# Designing a minibinder for a COI1 F-box protein

The target is a COI1 F-box domain-containing protein from the plant group Petrosaviidae.

Target sequence: MDDSVENYINFLSDDCLFSIFNKLESESDRNAFGLTCKNWFKVRNIAQKSIIFHCSFNPKVYKEYADCLPKLLARSPYLNLVSLAGLAELPDAALYQLTISGASLHSLSFYCCSGITDDGLEQVSIGCPNLVSLELYRCFNITDHGLENLSKGCHALKSLNLGYCVTISDRGVAAIFRNCPGIRTIIISHCRGLSGVGFRGCPSTLSHLEAESCMLSPDGLLDVVSGGGLECLNLYNLKSSTGLDVLDRVGYAKNLRFLNLKMCRYLTDDSVMAIASGCPLIEEWSLAVCHGVRLPGWFAIAMFCSKLRILHVNRCRNICDQGLQALRDGCVCLEALHIHGCRKITNNGLALFRIARPNVKQRVDEVMSIGPSIEDLFRLQ

The starting binder has 66 residues: GSSDIEEDEEIQELKRKAIDLTKVLVFYGKISSETGKEFKDEAKEAALNGNLKALKKLVKMLEKMM

Predicted structure:
Amino acid sequence: MDDSVENYINFLSDDCLFSIFNKLESESDRNAFGLTCKNWFKVRNIAQKSIIFHCSFNPKVYKEYADCLPKLLARSPYLNLVSLAGLAELPDAALYQLTISGASLHSLSFYCCSGITDDGLEQVSIGCPNLVSLELYRCFNITDHGLENLSKGCHALKSLNLGYCVTISDRGVAAIFRNCPGIRTIIISHCRGLSGVGFRGCPSTLSHLEAESCMLSPDGLLDVVSGGGLECLNLYNLKSSTGLDVLDRVGYAKNLRFLNLKMCRYLTDDSVMAIASGCPLIEEWSLAVCHGVRLPGWFAIAMFCSKLRILHVNRCRNICDQGLQALRDGCVCLEALHIHGCRKITNNGLALFRIARPNVKQRVDEVMSIGPSIEDLFRLQ
Amino acid sequence: GSSDIEEDEEIQELKRKAIDLTKVLVFYGKISSETGKEFKDEAKEAALNGNLKALKKLVKMLEKMM
């Protein structure tokens, strides 16, 4: 340790453990506690109101940091944000301190913390009434009961990430909507137990839904859009048990600005027409890898989507030069076209597009997401 | 044909899976965030080039690291 660290240890006897962890970054400490605690406690100064622990650690030190977290929470009564990642064996008991000192907490994130169960959410419900943002990404032991309990105490919740929470169903989501009237953002990606009927009566504040690789029923999709407030909808790779296209129901979400339907295998022209005519405010639409969209669908987009700025058609096998021409002439606000791997489009069709619309960027990159950043939606709420 | 369509879809699924596995490995601290970026870029490049074999190999390797 350098001289400055030794001096502070003497002044911080009650906070010695935290100050030692905070300053270990300058030491070559390689024992399991030292190295893992250094990464685990890459925390900001306690006065900065945040704890972020996204580190590699040795499983042998799991018990040690489970013991340390409650002490850190107790020493930080003004915490605004806590973010923990990869603590698969962190037990619910490590969250006990939140029942005492969690009132200042606005943001709580658990990434891959499968040891947290419904009992942990009950502690959050009791201790964190001002929580605005909760992430439970890959927390495999959270059930509807946990969500019901959480919602009873966390009425100010605006953003909820349940990605890969495979043990929840429509019942748990319905409880969130009943008890959290300000909810704006929900992530249910890979939650295959959801049909979407739990969205029935969802508040009009719900503006952003991420539902990648879900299996929404026809009635569930109607309920998903029923609140009327959706501006951003991600249905990437929507699964279908029947093989039938149900996406025409998205046409009822009249305020949509950002729509991701990439790899919706059963999407047809009828649904594209219903969406284009029902959602005239769409600014960015991904139809990448949607092989069921043919000339009638492209004409419908050209006819109705007058605010479209960005269109993704990468690898669409049934967009042709006629469809490209329709988009060129009808999508007057278009700024960028992501067009790569489209077998029916010729170099001549692309060249004629460039001549007629030289300000439209023709791009080949394949983006992972569209619309507002998910991180920003959870950080600023 | 339809087998080409299924291959395109498989490529996109394997790309997403490789990126998701990489995120999980970073969260568990099994790889650094810098190494994670390299694997994500490898997945994106293989998918852009239509290289199904490279994607299968990458996903298998990532699964073994879990």

The site lies mostly in the target's loops. It runs from a largely nonpolar patch (A85, Y111, C112, Y137), through a mixed aromatic and polar middle (Y164, H190, E212, Y236), to a basic region (K262, R265, R315, R317, R343). The binder lays helix 1 across all three, while helix 2 reaches target R315, H340 and E366.

All structures and outcomes here are computed rather than measured, so each verdict on binding is a prediction from a modeled interface.

## E13D + Y28R

Does binding survive E13D + Y28R intact? No, it is predicted to weaken sharply. In the starting helix 1, E13 forms a salt bridge with target K239 and touches M263, while binder Y28 rests against target G86, A88 and C112. The mutant cannot be placed reliably, so its contacts offer no explanation.

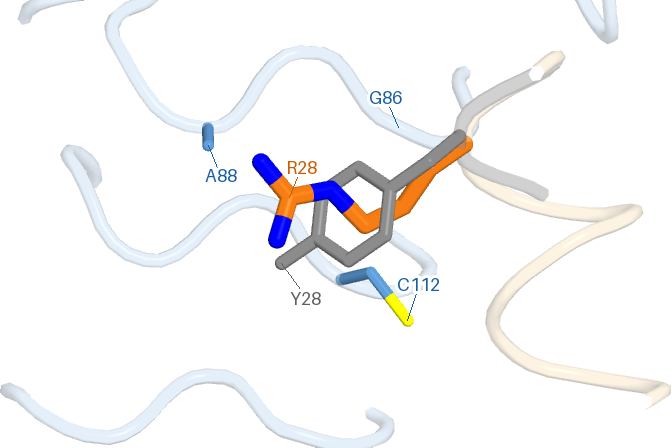
Y28R overlaid on the earlier pose, with the old side chain gray, the new one orange and target G86, A88 and C112 blue. Throughout, dashed lines are the polar contacts of just the one model drawn; the text follows the consensus of the predictions, so the two can differ.

## D8E + G29H

Is D8E + G29H an upgrade? No, a predicted downgrade. On helix 1, E8 keeps the salt bridge to target R317 and adds V289 and H291. In the binder's loop, H29 meets target H54, where glycine only grazed the surface. However, binder D20, V24 and F27 lose their respective contacts with target Y164, R138 and C112, suggesting that the larger side chains shift the helix.

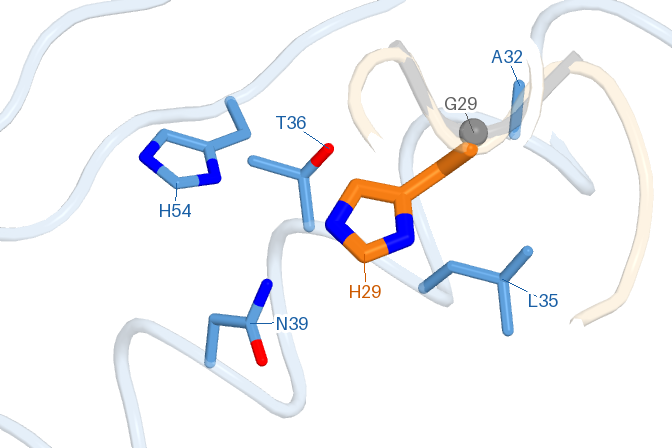
G29H near target L35, T36 and H54, with the old binder overlaid on the new pose.

## Q12E + F27Y

Would Q12E + F27Y be a gain or a loss for binding? A predicted gain, and both helix 1 mutations carry forward. Binder Q12 hydrogen-bonds to target K262, whereas E12 forms salt bridges with K262 and R315 and a hydrogen bond with Y236. Binder Y27 covers the same patch as F27. The new charge probably helps, despite nearby target E366, though neither mutation is tested alone.

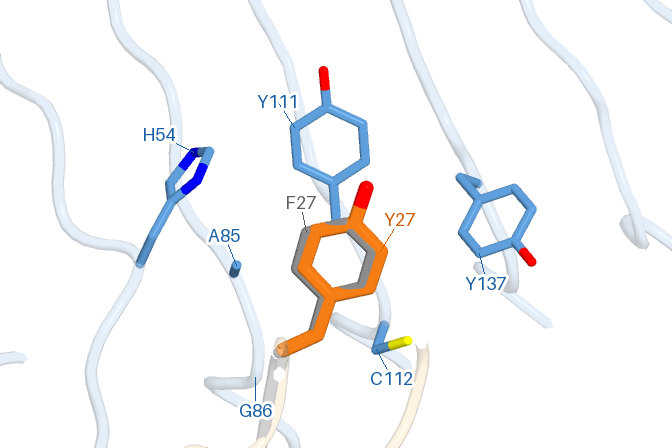
F27Y beside target A85, Y111, C112 and Y137.

## D4L + D20Q

Does binding come through D4L + D20Q intact? No, it weakens in the model. Early in helix 1, leucine gives up D4's salt bridges to target R317 and R343 and hardly reaches either. Farther along, Q20 trades D20's hydrogen bond to target Y164 for one to Y137. Removing acids that face an arginine-rich surface plausibly explains the decline.

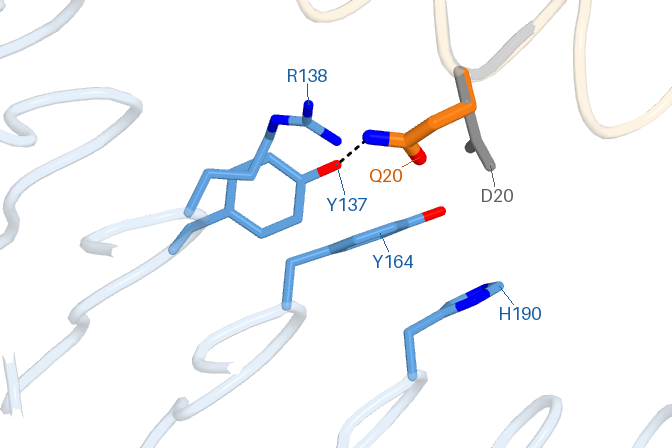
D20Q among target Y137, R138, Y164 and H190.

## D8N + D20Q

Is D8N + D20Q an upgrade? No, a steep computed downgrade. In the best design so far, D8 pairs with target R317, and binder D20 hydrogen-bonds to target Y164. Amides can still make hydrogen bonds but carry no charge. That may be the problem, although there is no trustworthy mutant structure to check.

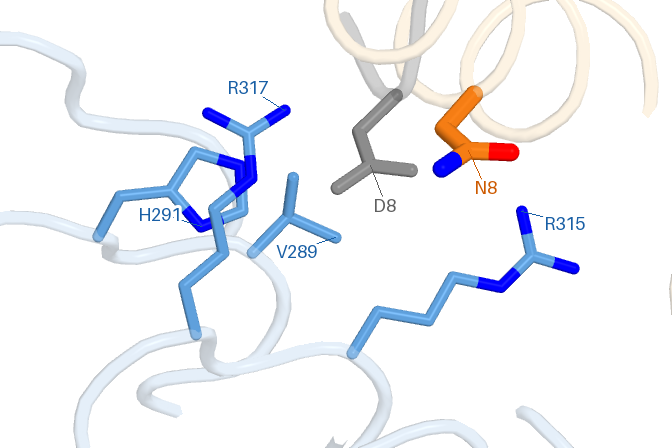
D8N with target V289, H291, R315 and R317.

## I5E + E12N

Would I5E + E12N be a gain or a loss? A large predicted loss. On helix 1, I5 leans on target H291, while binder E12 bridges to target K262 and R315. The mutant's placement is uncertain, but charging a hydrophobic contact while shortening and neutralizing E12 could undo both attachments.

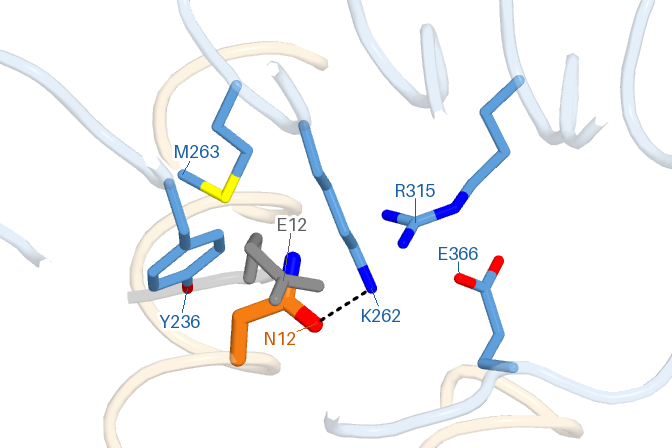
E12N near target Y236, K262, M263, R315 and E366.

## E9D + V24I

Does binding survive E9D + V24I intact? No, predicted binding falls steeply. The shortened binder D9 keeps its salt bridge to target R265 but no longer lies snugly against it. Binder I24, also on helix 1, retains target R138 and loses C112. These modest changes do not readily explain so large a drop.

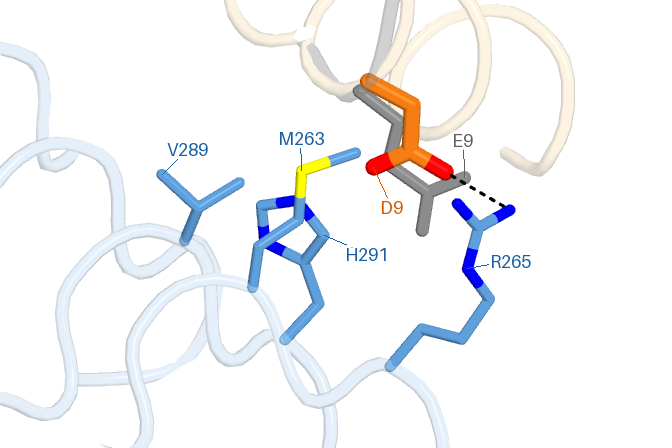
E9D beside target M263, R265, V289 and H291.

## R16Y + G50D

Is R16Y + G50D an upgrade? Yes, a predicted upgrade, and it becomes the best design so far. Midway along helix 1, R16's salt bridge to target E212 gives way to a tyrosine that hydrogen-bonds to H190 and E212 and nestles against Y236. In a binder loop, D50 pairs with target R315, where glycine had no lasting contact. Either may help, and both make the binder more negative, which should suit this basic site.

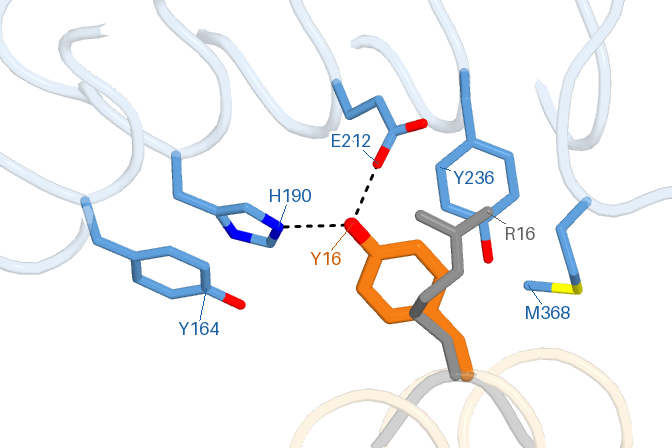
R16Y among target Y164, H190, E212, Y236 and M368.

## K15M + A47S

Would K15M + A47S be a gain or a loss? A computed gain, and both mutations are kept. On helix 1, K15 pairs with target E366 but sits close to the like charge of K262. Binder M15 instead lies against target E366 and M368. On helix 2, S47 keeps alanine's backbone hydrogen bond to target R315 and adds hydrogen bonds to R315 and E366. Reduced repulsion and a better-seated helix 2 may both contribute.

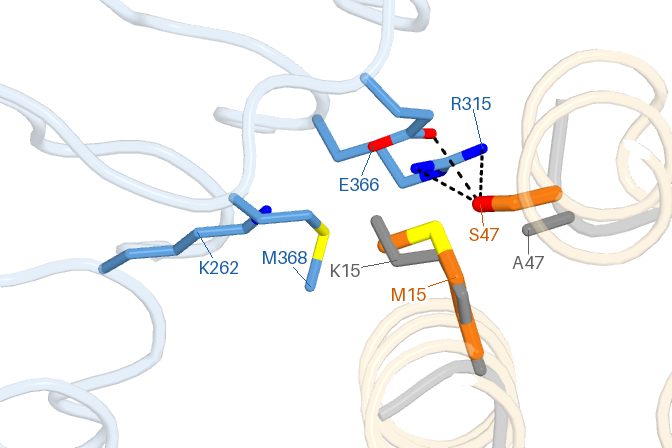
K15M + A47S with target K262, R315, E366 and M368.

## Y16M + L48R

Does binding stay intact with Y16M + L48R? No, it is expected to weaken. Binder M16 touches target Y236 and M368 but lacks tyrosine's hydrogen bonds to H190 and E212. On helix 2, L48 fits against target H340, V364, D365 and E366, whereas arginine keeps only V364 and the backbone hydrogen bond to H340. Either loss could matter.

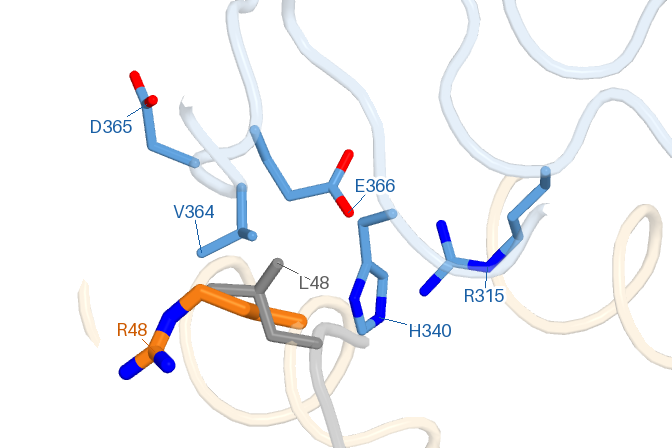
L48R near target H340, V364, D365 and E366.

## I19M + Y27I

Is I19M + Y27I an upgrade? No, more of a sidegrade in the prediction, so neither mutation is kept. On helix 1, M19 touches target M368 as isoleucine does. Binder I27 covers tyrosine's patch of target A85, Y111, C112 and Y137, though a backbone hydrogen bond to G86 disappears. Hydrophobic bulk seems to matter more here than an aromatic ring.

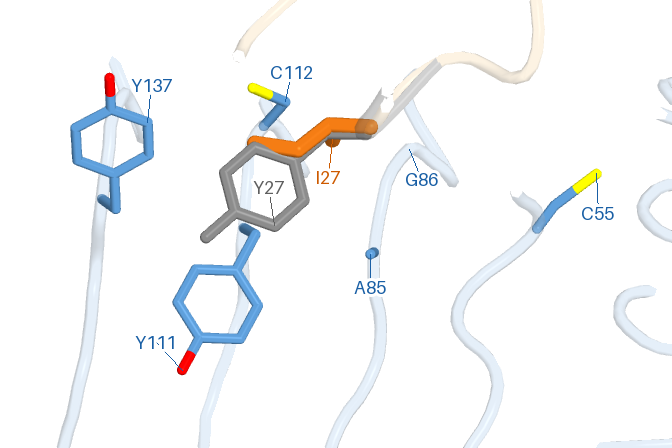
Y27I beside target A85, G86, Y111, C112 and Y137.

## D8E + E13A

Would D8E + E13A be a gain or a loss? A modeled loss. Binder E8 pairs with target R343 as well as R317, but abandons D8's fit against H291 and R315. Binder A13 loses glutamate's salt bridge to target R265 and scarcely reaches M263. The added ion pair apparently cannot make up for these losses.

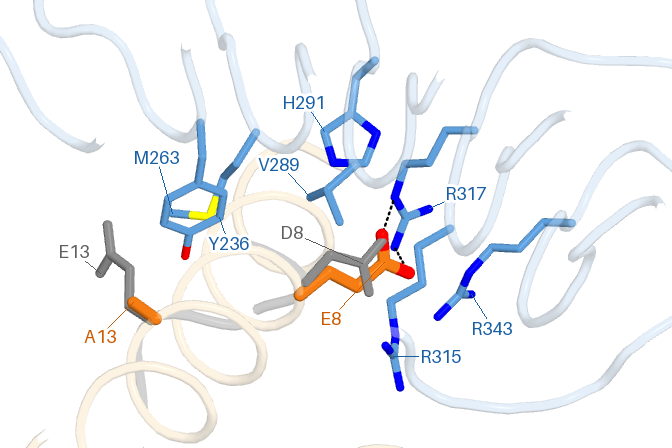
D8E + E13A with target M263, H291, R315, R317 and R343.

## Y28K + E45K

Does binding survive Y28K + E45K intact? Yes, predicted binding is about the same, and the best design so far is unchanged. Late in helix 1, K28 keeps tyrosine's contact with target C112 but loses G86. Position 45 on helix 2 makes no persistent contact as either residue, which probably explains why its charge can be reversed.

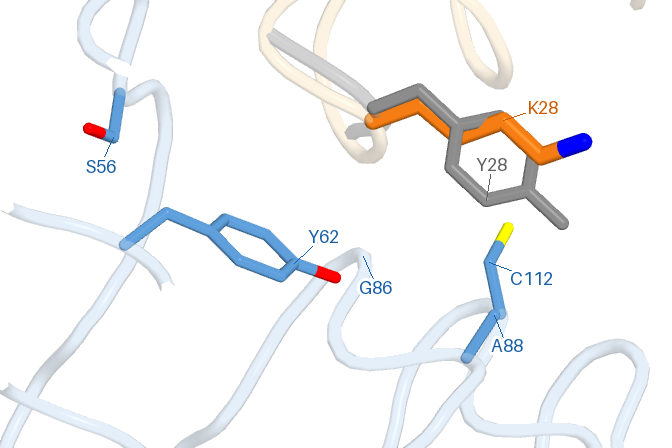
Y28K near target G86, A88 and C112.

## E9D + D20E

Is E9D + D20E an upgrade? No, a predicted sidegrade that is not carried forward. Binder D9 keeps the salt bridge to target R265 and adds a hydrogen bond to H291. Binder E20 preserves D20's hydrogen bonds to target Y137 and Y164 but loses the R138 salt bridge. Tolerance of E9D here casts suspicion on V24I in the earlier pair, although the surrounding sequence differs.

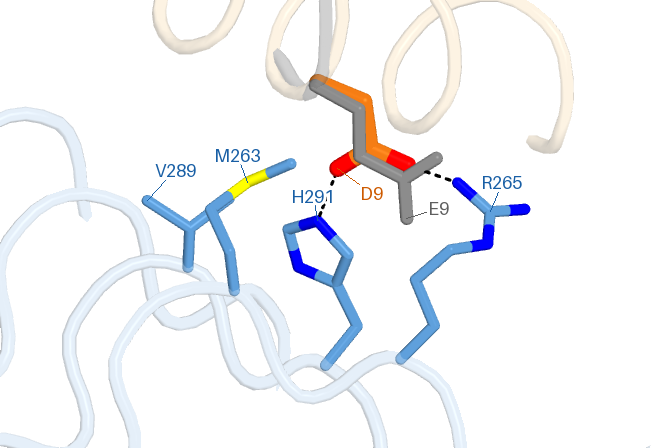
E9D with target M263, R265, V289 and H291.

## Y16F + D20W

Would Y16F + D20W be a gain or a loss? A heavy predicted loss. Phenylalanine lacks the hydroxyl that binder Y16 offers to target H190 and E212. Tryptophan puts a bulky ring where binder D20 engages target Y137, R138 and Y164. Disruption of this polar middle is a likely cause, but the model finds no dependable arrangement to inspect.

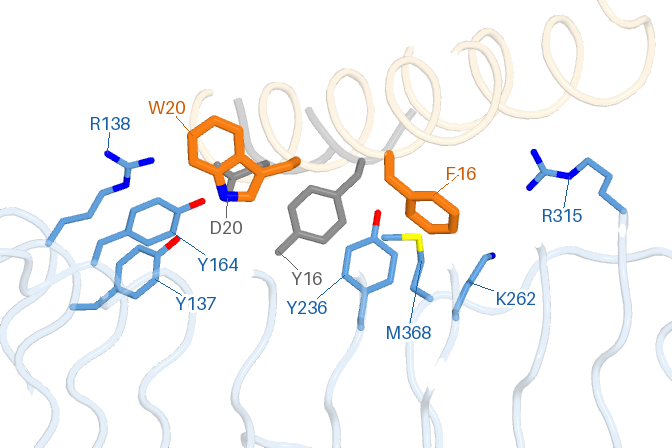
Y16F + D20W near target Y137, R138, Y164 and Y236.

## D8E + L48F

Does binding survive D8E + L48F intact? No, it weakens greatly in the prediction. Binder E8 again trades its fit against target H291 and R315 for a salt bridge to R343. Binder F48 keeps target H340 and V364 but loses leucine's contacts with D365 and E366 and the backbone hydrogen bond to H340. Binder E12 also parts from target Y236, suggesting that the extra bulk disturbs the wider interface.

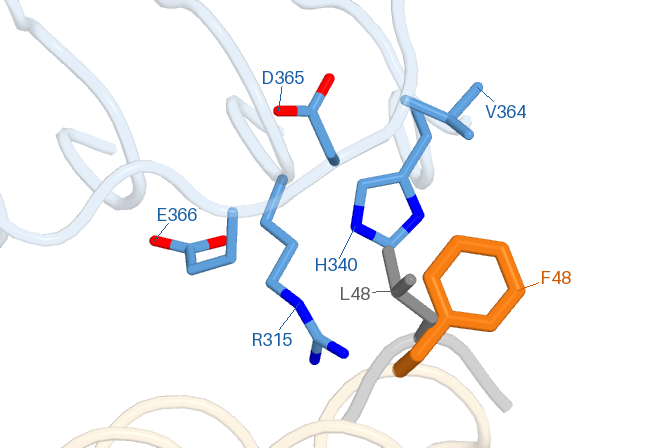
L48F beside target H340, V364, D365 and E366.

## What does this target want from a binder?

The best design overall carries Q12E + K15M + R16Y + F27Y + A47S + G50D. Its interface is modeled with confidence, and it is predicted to bind far better than the start.

Final sequence: GSSDIEEDEEIEELMYKAIDLTKVLVYYGKISSETGKEFKDEAKEASLNDNLKALKKLVKMLEKMM

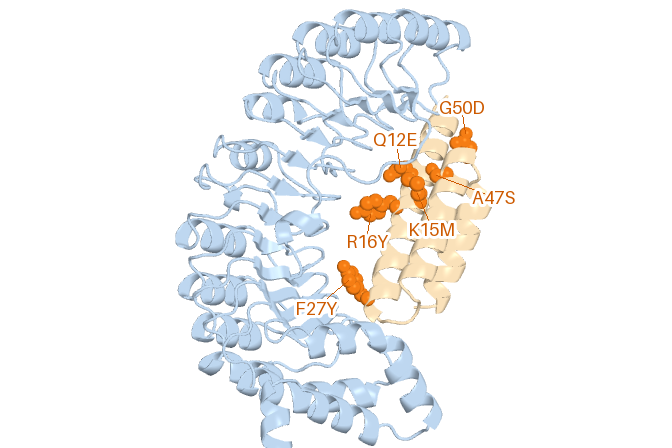
The final complex, with the target pale blue, the binder pale orange and the mutated side chains as orange spheres.

The predictions favor an acidic face on helix 1, with D4 and D8 toward target R317, E9 and E13 toward target R265, and E12 toward target K262. The binder's loop residue D50 extends this pattern to target R315. In the middle, they favor hydrogen-bonding groups: tyrosine at 16 for target H190 and E212, and an acid at 20 for target Y137 and Y164. Around target E366 and M368, they prefer uncharged binder residues, namely M15, S47 and L48. Binder positions 19 and 27 accept the alternative hydrophobic residues tried, and 28 and 45 tolerate lysine.

Designs fare worse in the predictions when they neutralize interface acids, lengthen D8, remove the hydroxyl at 16, or put larger residues at 24 or 48. Because every mutation comes with a partner, these preferences for individual positions remain inferences.